# Editing a nanobody against the UPF0235 protein BB934_13985

The starting design was a 118-residue nanobody directed at BB934_13985, a UPF0235 protein from Alphaproteobacteria. All structures and outcomes here were computed, and none had experimental backing.

Target sequence: METSAWRVRPDGLEVRVRVTPRGGRDAIDGVETLSDGRPVLKVRVRAVPEDGAANEGVRRLLAKALKVPASAVSLEAGATARLKIFSISGEGGMLAAALAKLTGRESP

Starting nanobody, numbered sequentially along the chain: EVQLVESGGGLVQPGGSLRLSCAASDYTSSIDITGWYRQAPGKGREFVAAIFSDGITVYADSVKGRFTISRDNSKNTVYLQMNSLRAEDTAVYYCAAPLKENRGKAYWGQGTQVTVSS

Modelled complex:
């Protein structure tokens, strides 16, 4: 059962993200639970609603927020959807702690 | 470059308490997070708790309510107060601090053994 928008992996962190393009600013807005019960990280980006621009906007936002190089953040799924899976390579526990702080959530 | 030294591990009975220390050398205001991790025999290293430079703390669900992370900035030392210890808390405990350029990478201490056994 999924109780978190992110999951620690041996090689990093996997994050389920719901994206709002043209959000006025690049921001992580917290965690929300979708109608199907899945928690997601809410993000908004200034990028226009073209999938490539939004994807790049989210990648850079996550990298900046987690203080990792942009090359550490990859889109794994959802290239054409507002619900996307990103991975961040590195020490997953440290990255999860940072994300939990940013959202006021407990680390899994 | 940061060097981290853990201390305070030992043998304790179930229900007992220990306080671990993580002293940092030659590093001051640029560390924005310090964390504790543990590795039990046959398991991967898992997150325990972290404290940020602004004092915000994060805990793993398995230790919330029993462990408290704190910091003494005057001594460059982070503490982990472990109460109500259980056998499953037996592990080598490591402290870690991220690199400036990449929070996904960390300096690690050598570890301190905590054994909870009757």
């Amino acid at each position: 059962m999924e109780t978190s928008a992110w999951r620690v992996r041996p090689d990093g962190l996997e994050v389920r993200v719901r994206v709002t393009p043209r959000g006025g600013r690049d921001a992580i807005d917290g965690v929300e639970t979708l109608s199907d019960g899945r928690p997601v990280l809410k993000v908004r980006v200034r990028a226009v609603p073209e999938d490539g621009a939004a994807n790049e906007g989210v990648r850079r936002l996550l990298a900046k927020a987690l203080k990792v190089p942009a090359s550490a953040v990859s889109l794994e799924a959802g290239a054409t959807a507002r619900l996307k899976i990103f991975s961040i390579s590195g020490e997953g526990g440290m990255l999860a702690a940072a994300l939990a702080k940013l959202t006021g959530r407990e680390s899994p | 470059e940061v060097q981290l030294v853990e201390s305070g591990g030992g043998l304790v009975q179930p229900g007992g308490s220990l306080r671990l220390s993580c002293a940092a050398s030659d590093y001051t205001s640029s560390i924005d997070i310090t964390g504790w991790y543990r590795q039990a025999p046959g398991k991967g290293r898992e997150f325990v708790a972290a404290i940020f430079s602004d004092g915000i703390t994060v805990y793993a669900d398995s230790v919330k309510g029993r462990f408290t992370i704190s910091r003494d900035n005057s001594k460059n030392t982070v503490y982990l107060q472990m109460n109500s210890l259980r056998a499953e808390d037996t592990a080598v405990y490591y402290c870690a601090a991220p690199l400036k350029e990449n929070r996904g990478k960390a300096y690690w201490g050598q570890g301190t053994q905590v054994t909870v056994s009757s």

The binder lay against a target helix. Its Ile33, Tyr37 and Pro98 surrounded target Met94, its Phe47, Phe52 and Val58 met target Ala97, and its CDR3 loop reached the target loops around Lys67 and Glu91. Binder Asp32, Asp54 and Lys64 formed salt bridges with target Lys67, Lys101 and Glu106, respectively. Each candidate was made from, and compared with, the best design so far, called the parent.

1. G104R likely left complex formation about unchanged. Binder Gly104, in CDR3, had shared a backbone hydrogen bond with target Glu91. Arginine instead rested against target Ala72, Ser89 and Gly90, while elsewhere the binder lost its contact with target Ala100 and its salt bridge to Glu106. Gains and losses may have cancelled, and the parent was kept.

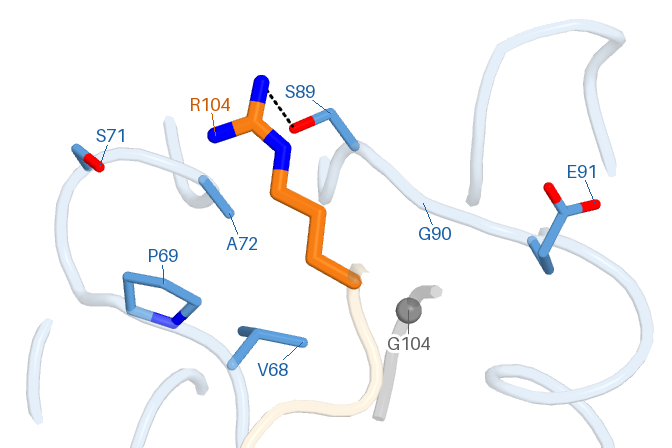
G104R near target Ala72, Ser89, Gly90 and Glu91, with the old side chain gray, the new one orange and target residues blue. Here and below, any dashes link polar atoms that lie close in one sampled model; the description keeps to bonds found in a majority of the models.

2. Compared with the parent, the binder carrying V58R showed a gain in predicted affinity. In CDR2, valine had touched target Ala97, Ala100 and Ser107. Arginine lay along target Ala97, Lys101, Glu106 and Pro108 and hydrogen-bonded to the Arg105 backbone. Binder Asp61 and Lys64 gained hydrogen bonds to target Ser107, although Lys64 lost its salt bridge. A longer side chain apparently engaged the target's tail better, and this candidate became the parent.

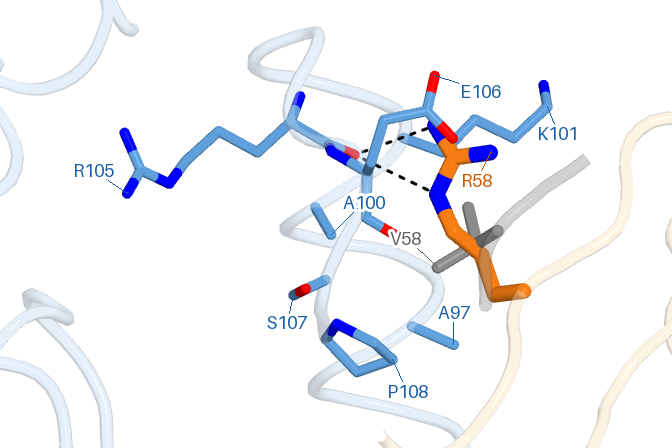
V58R beside target Ala97, Lys101, Arg105, Glu106 and Pro108.

3. The thing to know about F52Y was that it greatly weakened the predicted interaction. Binder Phe52, in CDR2, had covered target Ala97, Ala98 and Lys101. The candidate could not be placed reliably, so a poor fit of the added hydroxyl against this largely nonpolar patch remained a conjecture. The edit was dropped.

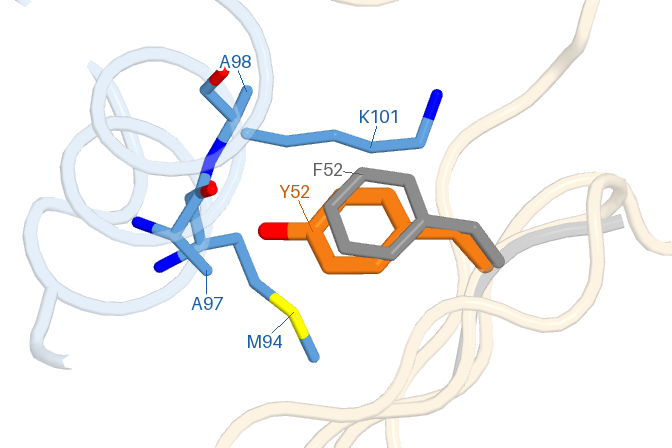
F52Y laid onto the parent's pose, with target Met94, Ala97, Ala98 and Lys101.

4. F52H likely disfavored complex formation, and by a wide margin. Again no trustworthy arrangement emerged. Histidine's smaller, more polar ring may have been a poor substitute against the two target alanines and the hydrocarbon stem of target Lys101. Phenylalanine stayed.

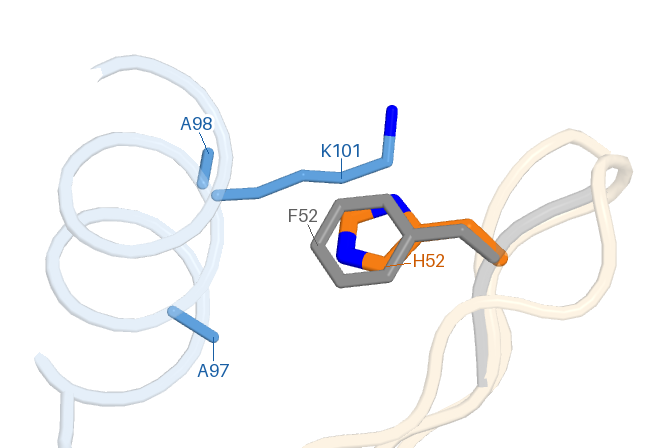
F52H laid onto the parent's pose, with target Ala97, Ala98 and Lys101.

5. Relative to the parent, the R103K candidate showed a loss of predicted affinity. Binder Arg103, in CDR3, had lain against target Lys67 and shared a backbone hydrogen bond with it, despite their like charges. Lysine lost both contacts and only grazed target Pro69. Positive charge alone seemed insufficient, and arginine was retained.

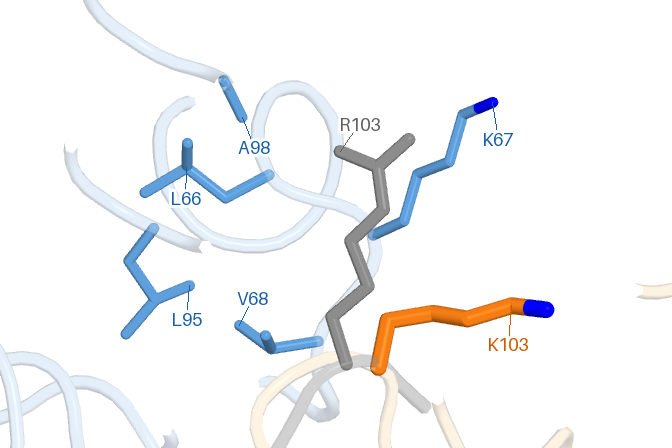
R103K near target Leu66, Lys67 and Val68.

6. The main point about F52I was that it weakened the modelled interaction. Isoleucine still met target Ala97 and Lys101 but no longer Ala98. Binder Asp54 and Ile56 lost hold of target Lys101, and binder Asp32 switched to that lysine from target Lys67. Binder Ile33 picked up both target alanines without making up the difference. The flat phenyl ring, which probably helped organize this region, was kept.

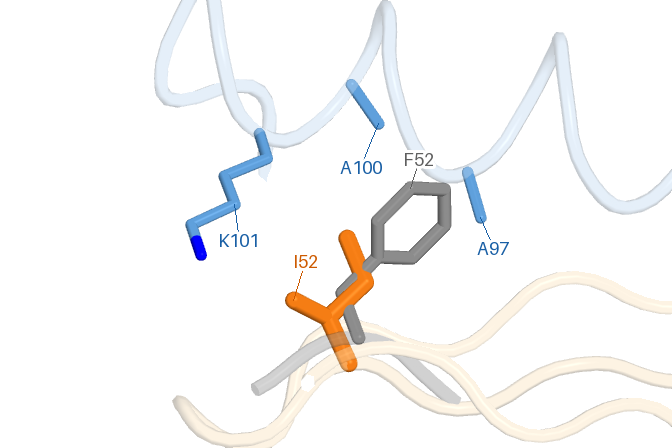
F52I with the parent laid onto the new pose, beside target Ala97, Ala100 and Lys101.

7. N102Q likely disfavored complex formation. Binder Asn102, in CDR3, had rested on target Pro69, whereas glutamine found no lasting contact. Both carry an amide, so the extra methylene may have spoiled a fit that depended on length. The parent stood.

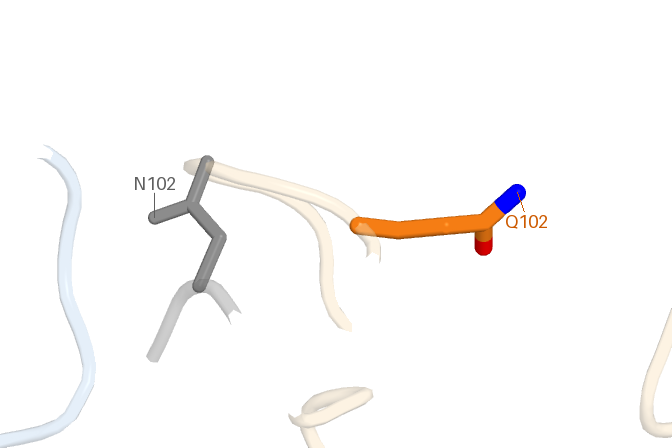
N102Q with the parent laid onto the new pose and no target residue near enough to draw.

8. Against the parent, the binder carrying A96R showed a large loss of predicted affinity. Binder Ala96, at the base of CDR3, had just brushed target Met94. The candidate yielded no dependable pose, but a long, charged side chain plausibly had too little room beside the methionine. It was discarded.

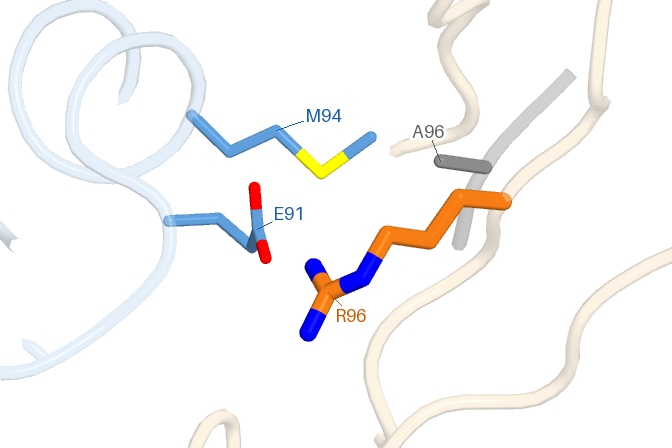
A96R near target Glu91 and Met94.

9. What mattered about R103F was that it weakened the predicted interaction. Phenylalanine preserved the binder's packing and backbone hydrogen bond with target Lys67 and removed the pairing of like charges. The contacts therefore did not explain the loss. Arginine stayed.

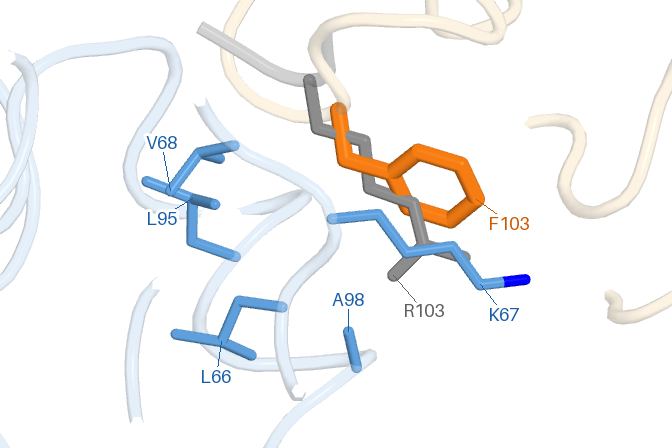
R103F near target Leu66, Lys67 and Leu95.

10. Y59L likely made complex formation less favorable. Binder Tyr59, in CDR2, had only skimmed target Pro108, and leucine made no persistent contact. The hydrogen bonds from binder Asp61 and Lys64 to target Ser107 also vanished, suggesting that tyrosine helped position its neighbors. The edit was not kept.

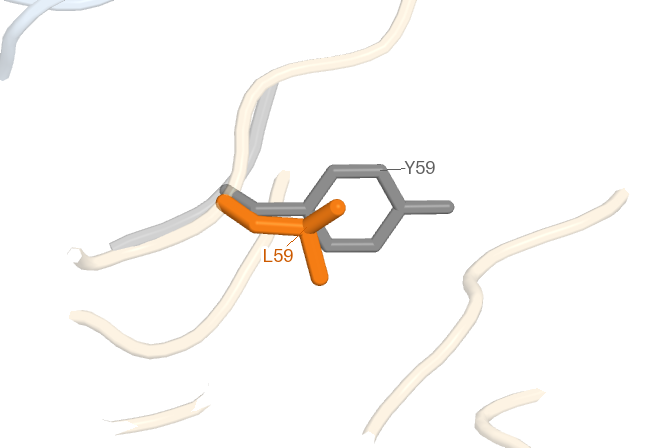
Y59L, with no target residue near enough to draw.

11. Compared with the parent, the R103Y candidate lost predicted affinity. Tyrosine retained the packing and backbone bond with target Lys67, added another hydrogen bond to it and touched target Leu66. Binder Arg58 also gained packing against target Arg105. These richer contacts left the decline unexplained, and the parent remained.

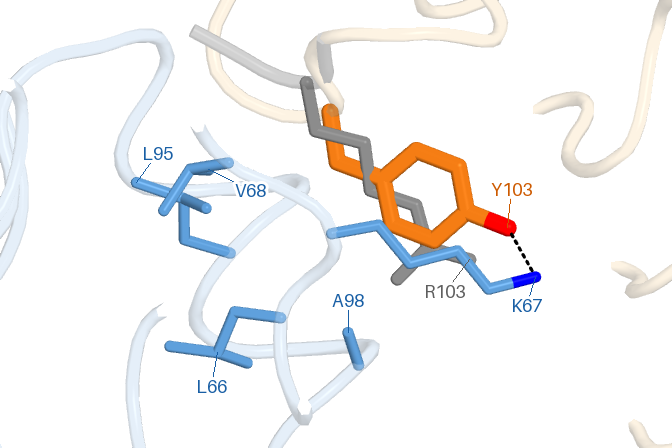
R103Y near target Leu66, Lys67 and Val68.

12. The thing to note about P98V was that it left the predicted interaction much as it was. At this CDR3 position, valine met target Met94 as proline had. Binder Ala106 gained contact with target Glu91, while binder Asp32 lost its salt bridge to target Lys67. The exchange appeared even, and proline stayed.

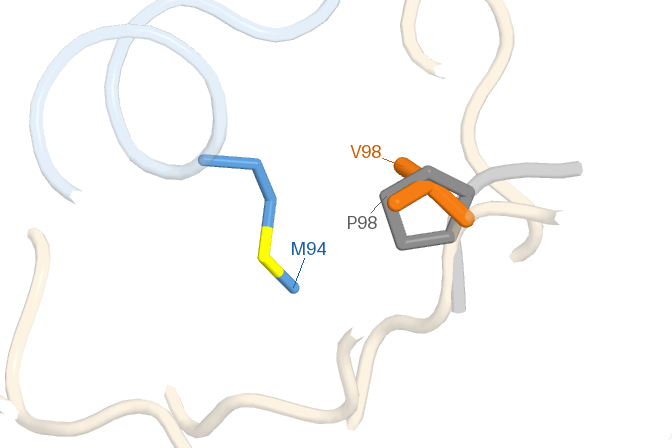
P98V beside target Met94.

13. G104L likely favored complex formation. In the parent, binder Gly104 had made only glancing contact with target Val68, Ser89 and Gly90. Leucine settled against target Pro69, Ala72 and Ser89. A medium-sized nonpolar side chain seemed to fill this space without the length and charge of the arginine tried earlier. The edit joined V58R in the new parent.

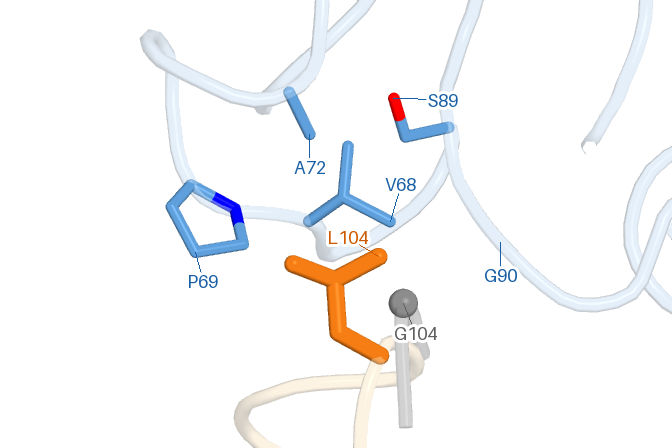
G104L among target Val68, Pro69, Ala72, Ser89 and Gly90.

14. Relative to the parent, the binder carrying D54F showed a steep loss of predicted affinity. Binder Asp54, in CDR2, had formed a salt bridge with target Lys101, which phenylalanine could not supply. With no reliable model of the candidate's complex, the lost charge pair was a plausible cause only. Aspartate was retained.

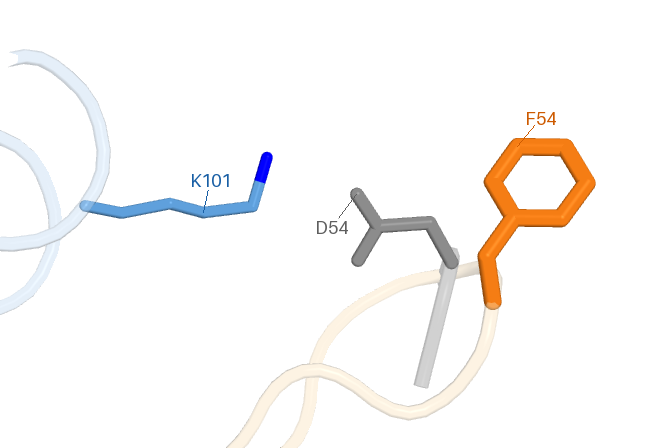
D54F laid onto the parent's pose, beside target Lys101.

15. The key fact about L104W was that it sharply weakened the modelled interaction. Tryptophan left leucine's site at target Pro69, Ala72 and Ser89 for target Leu66, Val68, Met94 and Leu95. Binder Phe47 lost target Ala97, and binder Asn102 lost target Pro69. Although it found hydrophobic partners, the bulky ring probably disturbed the surrounding fit. Leucine stayed.

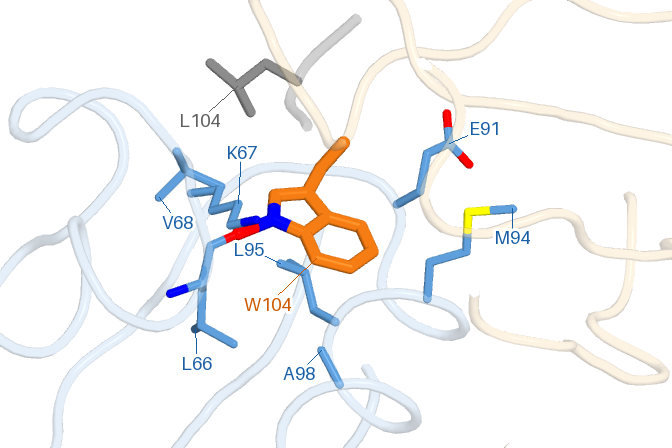
L104W among target Leu66, Val68, Met94 and Leu95.

16. R58Y likely left complex formation essentially unaffected. Tyrosine gave up arginine's contacts with target Lys101, Arg105 and Glu106 and lay on target Ala96, Ala97 and Ala100. Binder Ile56 reached target Glu106, and a backbone hydrogen bond from binder Thr57 to target Ser107 replaced those from binder Asp61 and Lys64. Binder Phe47 lost target Ala97. This seemed a comparable way to hold the helix and tail, and the parent was kept.

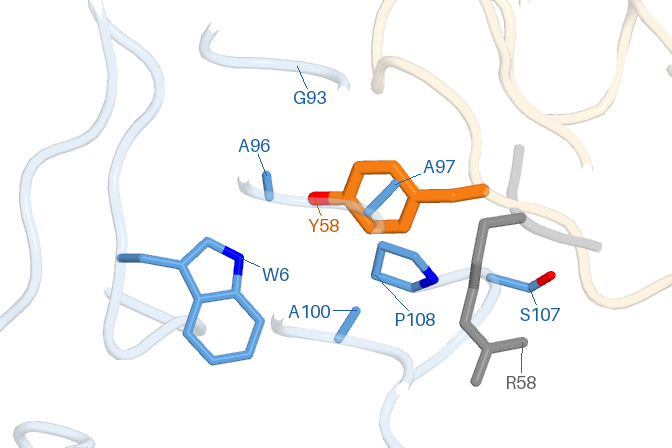
R58Y near target Ala96, Ala97, Ala100 and Ser107.

17. Compared with the parent, the P98L candidate showed a gain in predicted affinity. Leucine, like proline, lay against target Met94. Binder Phe47 now also reached that methionine, binder Tyr37 gained a hydrogen bond to the target Gly93 backbone, and binder Arg103 touched target Leu66, although binder Leu104 lost target Ala72. Reaching farther than proline or valine, leucine may have seated the helix more snugly. The edit was kept.

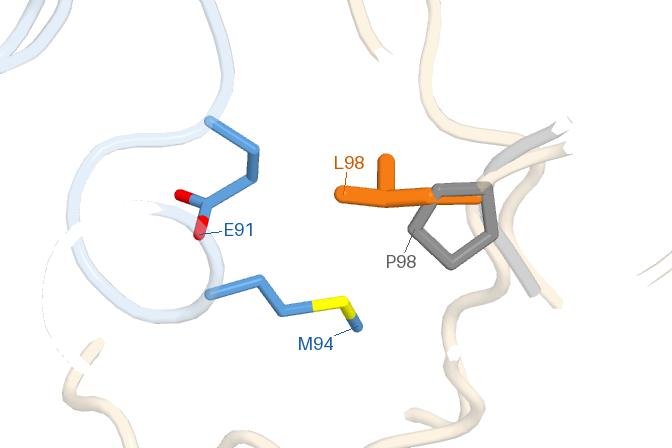
P98L beside target Glu91 and Met94.

The best design overall was V58R+P98L+G104L, whose interface was modelled with confidence and predicted to be far better than the starting one.

Final sequence: EVQLVESGGGLVQPGGSLRLSCAASDYTSSIDITGWYRQAPGKGREFVAAIFSDGITRYADSVKGRFTISRDNSKNTVYLQMNSLRAEDTAVYYCAALLKENRLKAYWGQGTQVTVSS

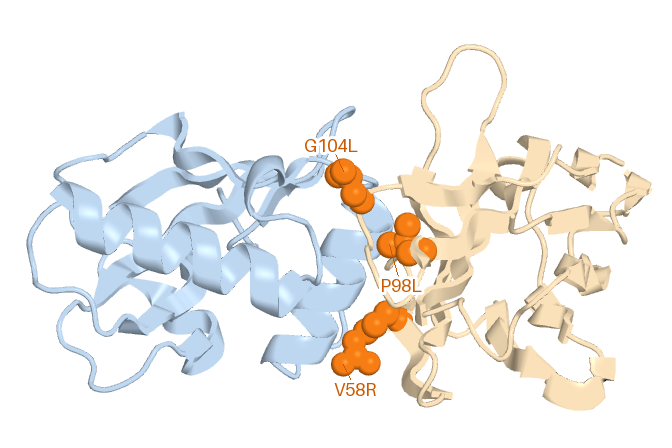
The final complex, with the target pale blue, the binder pale orange and side chains that differ from the start as orange spheres.

The predictions favored a binder that covered the target helix at Met94, Ala97 and Ala98 with nonpolar and aromatic side chains, supplied by binder Ile33, Tyr37, Phe47, Phe52 and Leu98. Around this core, they favored binder Asp54 opposite target Lys101, and a large residue at binder position 58, arginine or tyrosine, with Tyr59 kept beside it. Against the target loop at Lys67 and Pro69, they preferred a short amide at binder position 102, arginine at 103 and a medium-sized hydrophobic leucine at 104.

On the binder, the predictions argued against more polar rings or isoleucine at 52, phenylalanine in place of the acid at 54, leucine at 59, arginine at 96 and tryptophan at 104. Even the conservative N102Q and R103K were disfavored, as were aromatic rings at 103, whether or not they added contacts.